Side-chain replacements in a minibinder against Immunity protein 50

The target was Immunity protein 50, or possibly one domain of it. Its site consisted of beta strands and adjoining loops, with a mixture of acidic, polar and hydrophobic residues.

Target sequence: MNVKVADILDENRVVVQVERNEFIAEWDGDKPERNESYAVEMDIDDELIWKTNICFSSENDNVIIQKDKGIKIVAKLDYNSEDNLATLKVYDSIVLIDIEGIKQDISNEWVEINCDSIRVSNINL

The starting minibinder, 65 residues long: NFLPGKNPKNVNTLYEEILAGGYSKDELSEIIPEMKQAFIEIIKQGDEKLIKKMSMLIRFVEKMQ

The two are predicted to dock like this:
């Protein structure tokens, strides 16, 4: 996905802009420049536990919202228990995740994730 | 090189490219050994999340052969 680095907070943290939303992310890679746009890979550092910090959502749009305490992500989840493969579709990007306690196959259903940390990595091309 | 222009930590990007059908079977046969070498180094570092993600991706790619 493409993000704009709206601000640099410290050595490891940046403010990124995706669509019209800004959120704080951990930056992994070569140091970015303020107000530059980058192709990035997104990851969720939190341990995801089904029905604890990831659950079905009634919302039907991608969103990433910075909250006072953490970040809310709404995205489509696909989970295939045969392969033990869980993927989120976030703004046309795919995020591989590991979900503890998930017991059902899920085909492109909306989920809400509440996490403390998002990691963004510059794609080396 | 491990996949031209790719960081081994960019597992999500590699998965997207494989799904898009951007690699031939010959290219996939070259990628699998490199992924397994990267996987050995990832295991040594003890990053459980990255271990699980790379393991899932290697199995997925092997099924495509």
């Amino acid at each position: 996905m493409n993000v704009k680095v709206a601000d640099i907070l410290d050595e490891n943290r940046v403010v990124v802009q995706v669509e019209r939303n800004e959120f704080i992310a951990e930056w992994d890679g070569d140091k970015p420049e303020r107000n530059e746009s980058y192709a990035v890979e997104m990851d969720i550092d939190d341990e995801l536990i089904w029905k604890t910090n990831i659950c079905f959502s009634s919302e039907n749009d991608n969103v990433i919202i910075q909250k006072d305490k953490g970040i809310k992500i709404v995205a489509k989840l696909d989970y295939n228990s045969e392969d033990n493969l869980a993927t989120l579709k976030v703004y046309d990007s795919i995020v591989l995740i590991d979900i503890e306690g998930i017991k059902q196959d899920i085909s492109n259903e909306w989920v809400e994730i509440n996490c403390d940390s998002i990691r963004v990595s510059n794609i080396n091309l | 090189n491990f996949l031209p222009g790719k960081n081994p930590k960019n597992v999500n990007t590699l998965y997207e490219e494989i799904l898009a059908g951007g690699y031939s079977k010959d290219e996939l046969s070259e990628i699998i050994p490199e992924m397994k070498q990267a996987f050995i180094e990832i295991i040594k570092q003890g990053d459980e999340k990255l271990i699980k993600k790379m393991s899932m991706l290697i199995r997925f790619v092997e099924k495509m052969q």

All structures and binding changes here came from a model's predictions, and none was measured. Each design was built on, and compared with, the best one so far, called the incumbent.

The first design was T13→H, in the binder's first helix, where threonine hydrogen bonded to target E41 through both backbone and side chain. The replacement left the predicted interaction essentially undisturbed and was not kept. Histidine retained the backbone bond and traded the side-chain bond for contact with target I123, perhaps an even exchange.

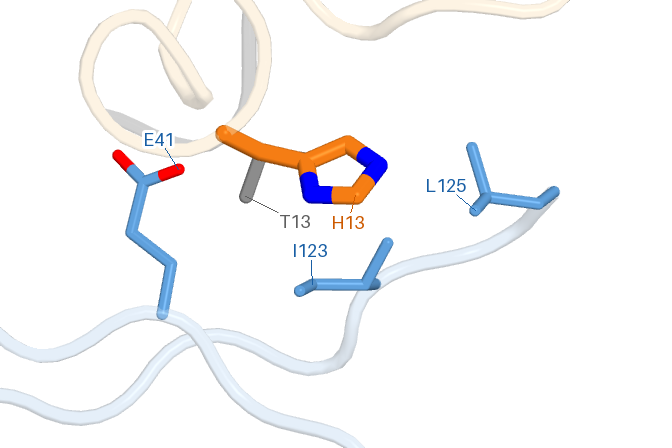
T13→H beside target E41, I123 and L125, with the old side chain gray, the new one orange and target residues blue. Here and below, any dashes link polar atoms that lie close in one sampled model; a bond that most other predictions lack is treated as absent in the text.

Next came K52→F in the binder's third helix. The lysine lay against target D98 and formed a salt bridge with it. This replacement sharply lowered predicted affinity and was dropped. The model could no longer place the binder reliably, plausibly because an aromatic ring cannot supply the positive charge that paired with the aspartate.

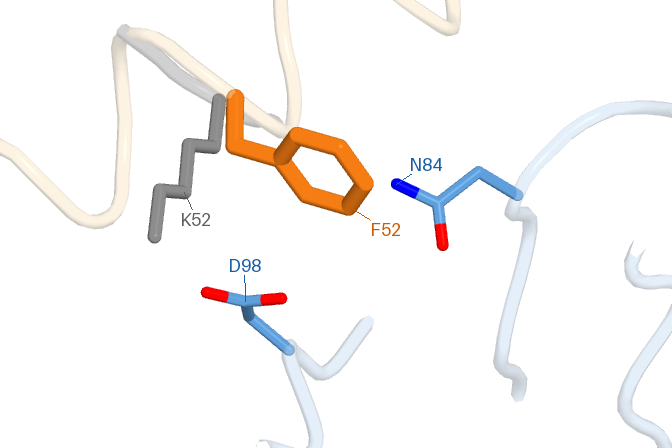
K52→F overlaid on the incumbent's pose, with target N84 and D98.

K53→F changed the neighboring lysine, which formed a salt bridge with target D43 and rested on target L96. This variant was predicted to bind far worse, so the lysine stayed. No dependable pose emerged. Phenylalanine might have suited the leucine, but it probably left the aspartate without its charged partner.

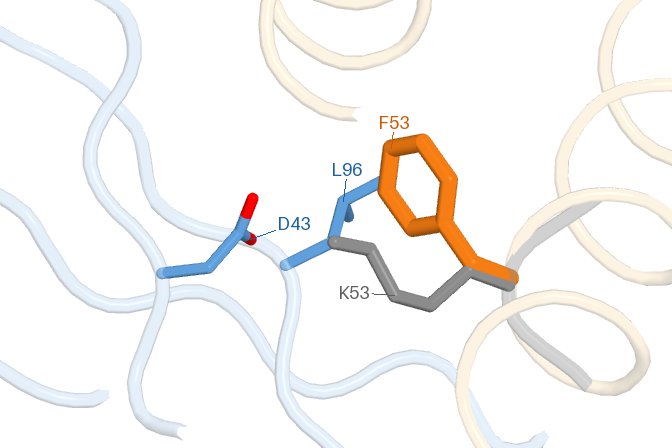
K53→F overlaid on the incumbent's pose, with target D43 and L96.

N12→D altered a residue near the start of the first helix. The asparagine lay against target E41 and V95, and its backbone bonded to E41. It also hydrogen bonded to target D43 and the backbones of target M42 and L96. The computed verdict was strongly detrimental, and the incumbent stood. The new pose was uncertain, but aspartate lacks the amide's hydrogen bond donor and would bring negative charge close to the target's acids. Either could have caused the loss.

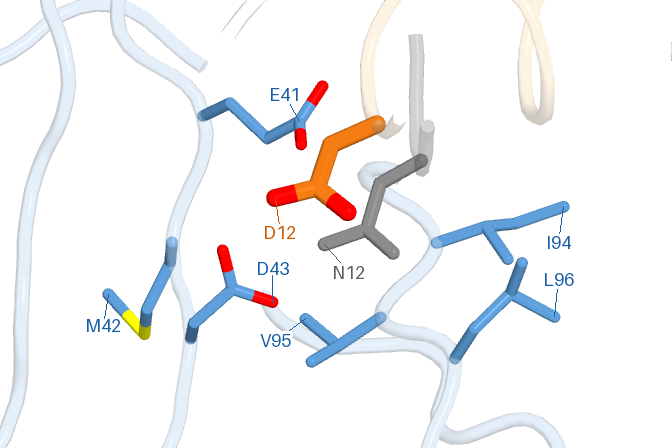
N12→D overlaid on the incumbent's pose, among target E41, M42, D43, V95 and L96.

G5→Q added a side chain to the binder's opening loop, where glycine only grazed target N124 and L125. As far as predicted binding went, it was neutral and was not adopted. Glutamine just brushed target N124, suggesting a peripheral position. Binder K49 lost a hydrogen bond to the backbone of target D46 at no evident cost.

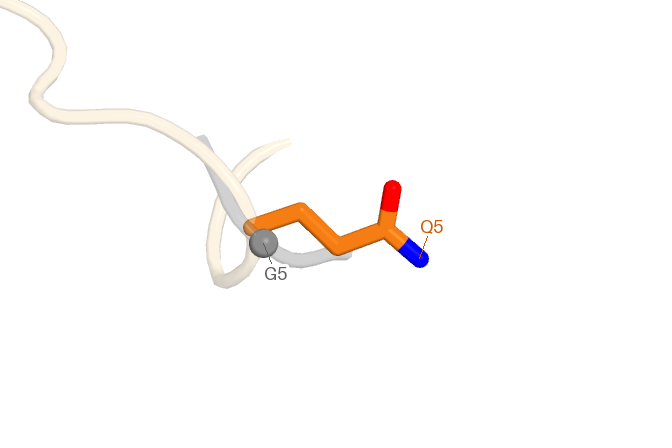
G5→Q, with the earlier binder overlaid on the new pose.

N10→S shortened a loop residue, just before the first helix, that leaned on target E41. The replacement undermined the predicted interaction and was discarded. With no reliable pose the reason was tentative, but serine may have been too small to maintain the contact.

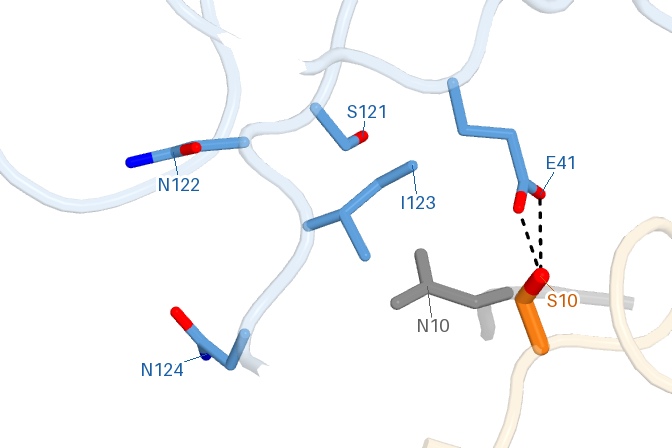
N10→S with target E41, S121, N122, I123 and N124.

N7→D changed a loop residue in only glancing contact with target N124. It lowered predicted affinity, so asparagine remained. The binder's placement became uncertain, which so faint a contact did not explain. Added negative charge near an acidic target was one possible cause, and a change in loop shape another.

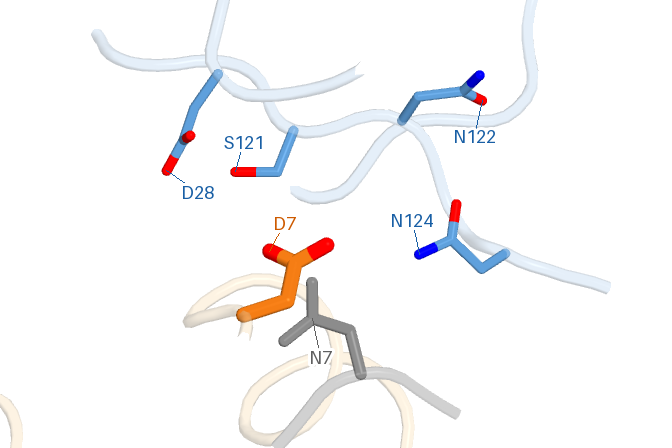
N7→D overlaid on the incumbent's pose, with target D28, S121, N122 and N124.

E16→D shortened a first-helix glutamate that lay against target S93 and I94 and hydrogen bonded to the I94 backbone. The variant was predicted to bind worse and was set aside. It gave no trustworthy pose. Since the charge was unchanged, the likely issue was reach: aspartate, one methylene shorter, may have fallen short of the target's backbone.

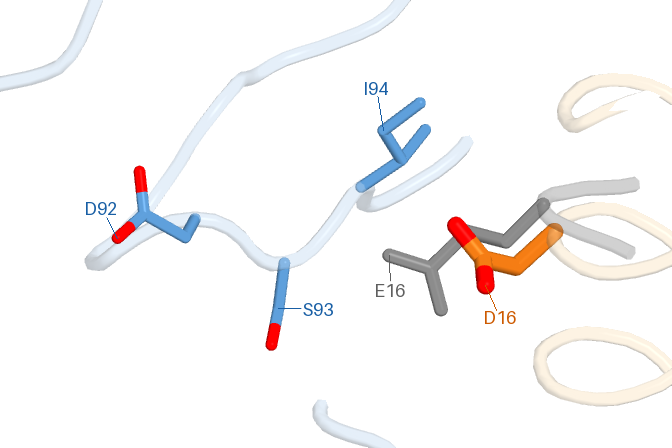
E16→D overlaid on the incumbent's pose, with target D92, S93 and I94.

M56→F replaced a third-helix methionine that touched target L85. The modelled verdict was heavily detrimental, and methionine was retained. The model found no convincing placement for the variant. Both side chains are hydrophobic, so shape was the probable difficulty, as a flexible methionine can fit where a broad, rigid ring cannot.

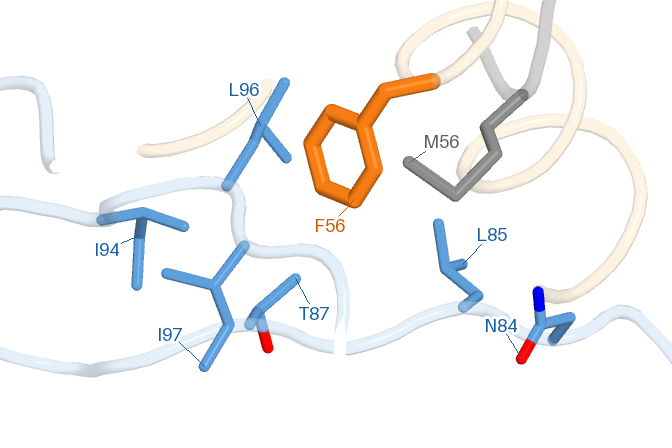
M56→F among target L85, T87, I94, L96 and I97.

N10→L returned to the loop asparagine resting on target E41. For predicted binding it was beneficial, and this design became the incumbent. Leucine kept the E41 contact and also reached target I123, while binder K63 gained a hydrogen bond to the backbone of target E82. Taken with the serine result, this suggested that the position rewarded size and nonpolar surface.

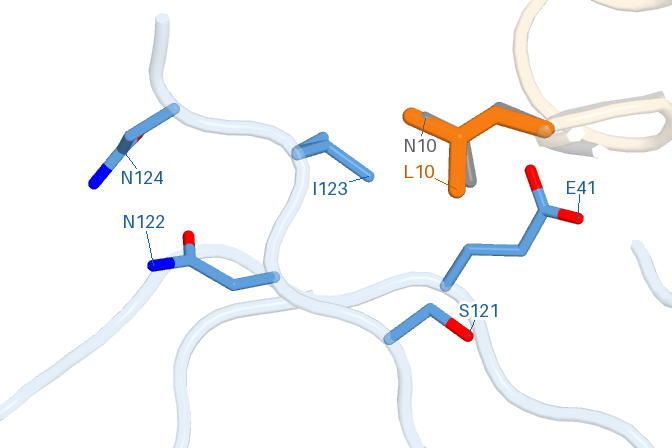
N10→L with target E41, S121, N122, I123 and N124.

V11→L enlarged a first-helix residue whose backbone hydrogen bonded to target E41. The predicted interaction was weakened, so valine stayed. The backbone bond survived and binder N12 gained contact with target L96, but binder K63 lost its bond to target E82. The longer side chain may have shifted how the binder sat, although the contacts did not settle this.

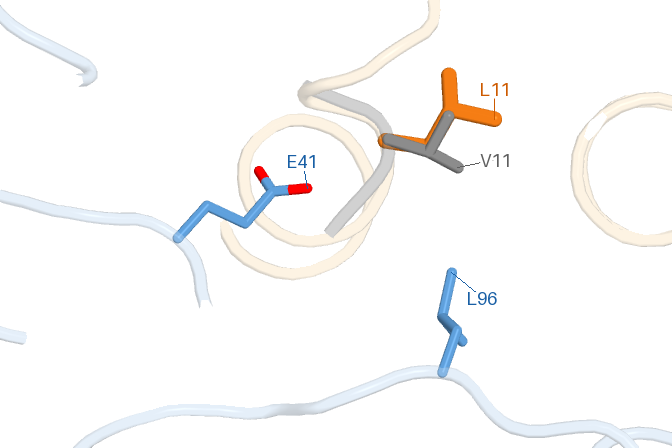
V11→L with target E41 and L96.

G21→A in the first helix and I43→E in the second were made together. Neither original residue had a consistent contact with the target. The pair raised predicted affinity, and both were carried forward. The new residues also stayed off the interface, while binder F60 gained contact with target D83. Alanine favors helices more than glycine does, and glutamate suits solvent better than isoleucine, so an effect on the fold was plausible. Neither replacement could be credited alone.

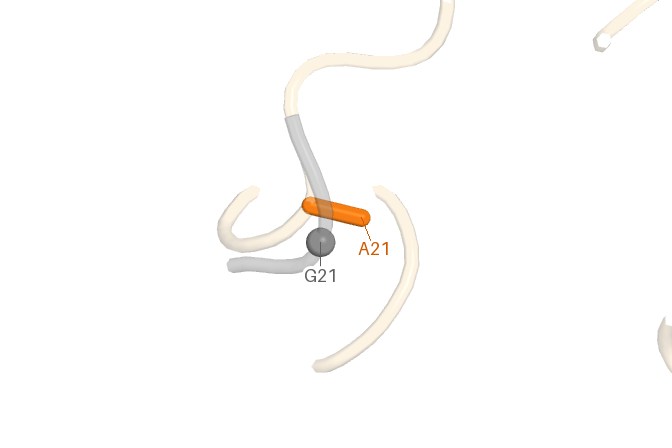
G21→A, with no target residue near enough to draw.

F60→L changed a third-helix ring that lay against target D83 and L85. The variant was predicted to bind better and took over as incumbent. Leucine contacted target L85, T87 and L96. Binder K49 and K53 gained salt bridges to target D45 and E41 respectively, and binder E16 recovered its bond to the backbone of target I94. In exchange, binder Y15 lost contact with target T87 and L96, and binder K49 lost a bond to the backbone of target I44. The smaller, branched side chain apparently fitted the hydrophobic strand surface better and let the helix settle differently.

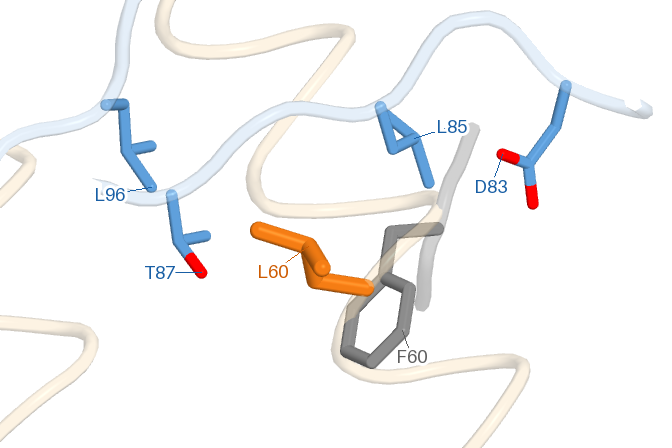
F60→L with target D83, L85, T87 and L96.

K9→N and D26→E were combined in another design. The loop lysine only skimmed target E41, and the second-helix aspartate had no lasting target contact. The computed verdict was inconsequential, and neither was kept. Asparagine likewise skimmed E41 and the new glutamate stayed clear, consistent with both positions lying outside the main interface.

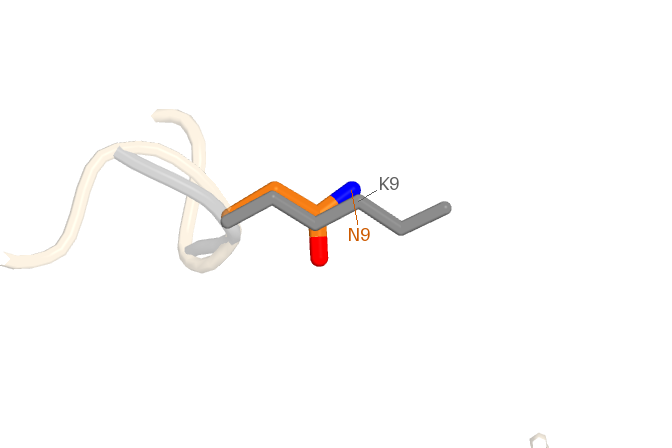
K9→N, with no target residue near enough to draw.

K52→H with K53→F replaced adjacent third-helix lysines. In the incumbent, K52 formed a salt bridge with target D98, and K53 with target E41 and D43. As far as predicted binding went, the combination was severely detrimental and was rejected. It produced no reliable pose, probably because of the lost charge pairing, since histidine is mostly uncharged at neutral pH. K53→F had already been very damaging alone, so the histidine's share remained unknown.

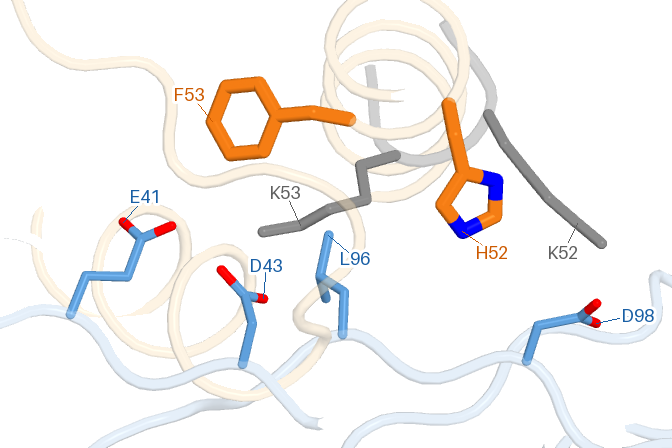
K52→H and K53→F overlaid on the incumbent's pose, with target E41, D43, L96 and D98.

N12→M revisited the asparagine that hydrogen bonded to target E41, M42, D43 and L96 and now lay against E41, I94 and V95. The replacement badly undermined the predicted interaction, and the incumbent held. The pose was again uncertain. Methionine adds no charge, so the simplest explanation covering both it and aspartate was loss of the amide that linked the target's strands.

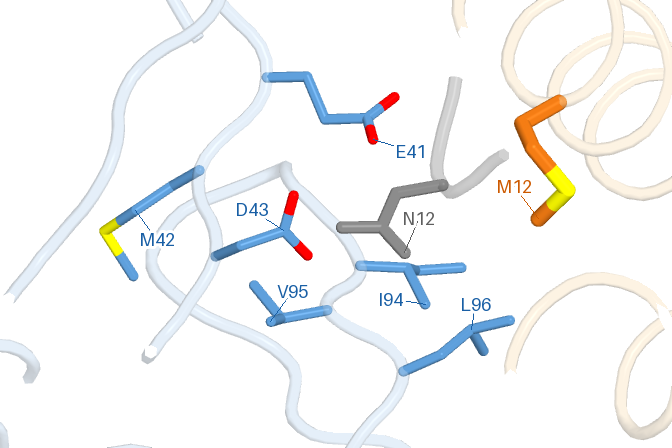
N12→M overlaid on the incumbent's pose, among target E41, M42, D43, V95 and L96.

M54→F changed a third-helix methionine with no persistent target contact. It raised predicted affinity and was kept. Phenylalanine did not engage the target either, but binder Y15 and K53 both regained contact with target L96. The ring may have adjusted packing within the binder and so repositioned those residues.

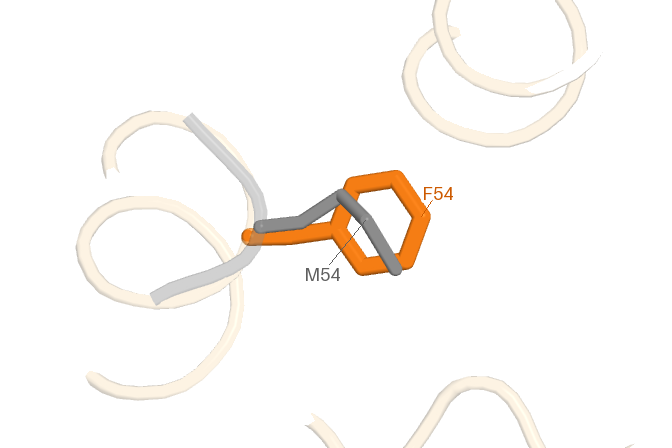
M54→F, with no target residue near enough to draw.

That design was the best overall, carrying N10→L, G21→A, I43→E, M54→F and F60→L. It was predicted to bind far better than the starting minibinder, and its interface was modelled with confidence.

Final sequence: NFLPGKNPKLVNTLYEEILAAGYSKDELSEIIPEMKQAFIEIEKQGDEKLIKKFSMLIRLVEKMQ

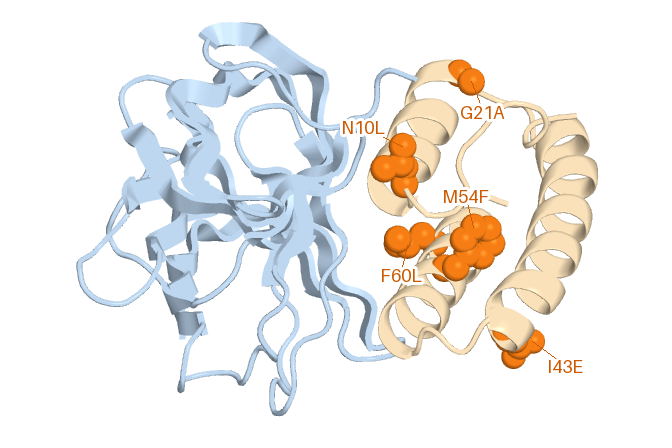
The whole final complex, with the target pale blue, the binder pale orange and side chains that differ from the start as orange spheres.

Against this target, the predictions favored a precise polar anchor on the binder's first helix. The backbones of binder V11, N12 and T13 bonded to target E41, while binder N12 also linked target D43 and the backbones of M42 and L96. Asparagine was strongly preferred there over aspartate or methionine. Nearby, binder position 16 favored glutamate's reach toward target I94, position 11 favored valine over leucine, and position 10 favored leucine over smaller polar residues.

Along the third helix, the predictions favored lysines at binder positions 52 and 53, facing target D98, E41 and D43. They also favored nonaromatic hydrophobic side chains, methionine at 56 and leucine at 60, over target L85 and L96. Binder Y15, K49, R59 and K63 contacted the target too, but their preferences went untested.

The replacements to avoid, by these predictions, were those that removed the N12 amide or the K52 and K53 charges, shortened binder residues 10 or 16, or put aspartate at 7. Phenylalanine was disfavored at the target-facing binder positions 52, 53, 56 and 60, yet favored at 54, away from the interface, where it probably supported the residues that made contact.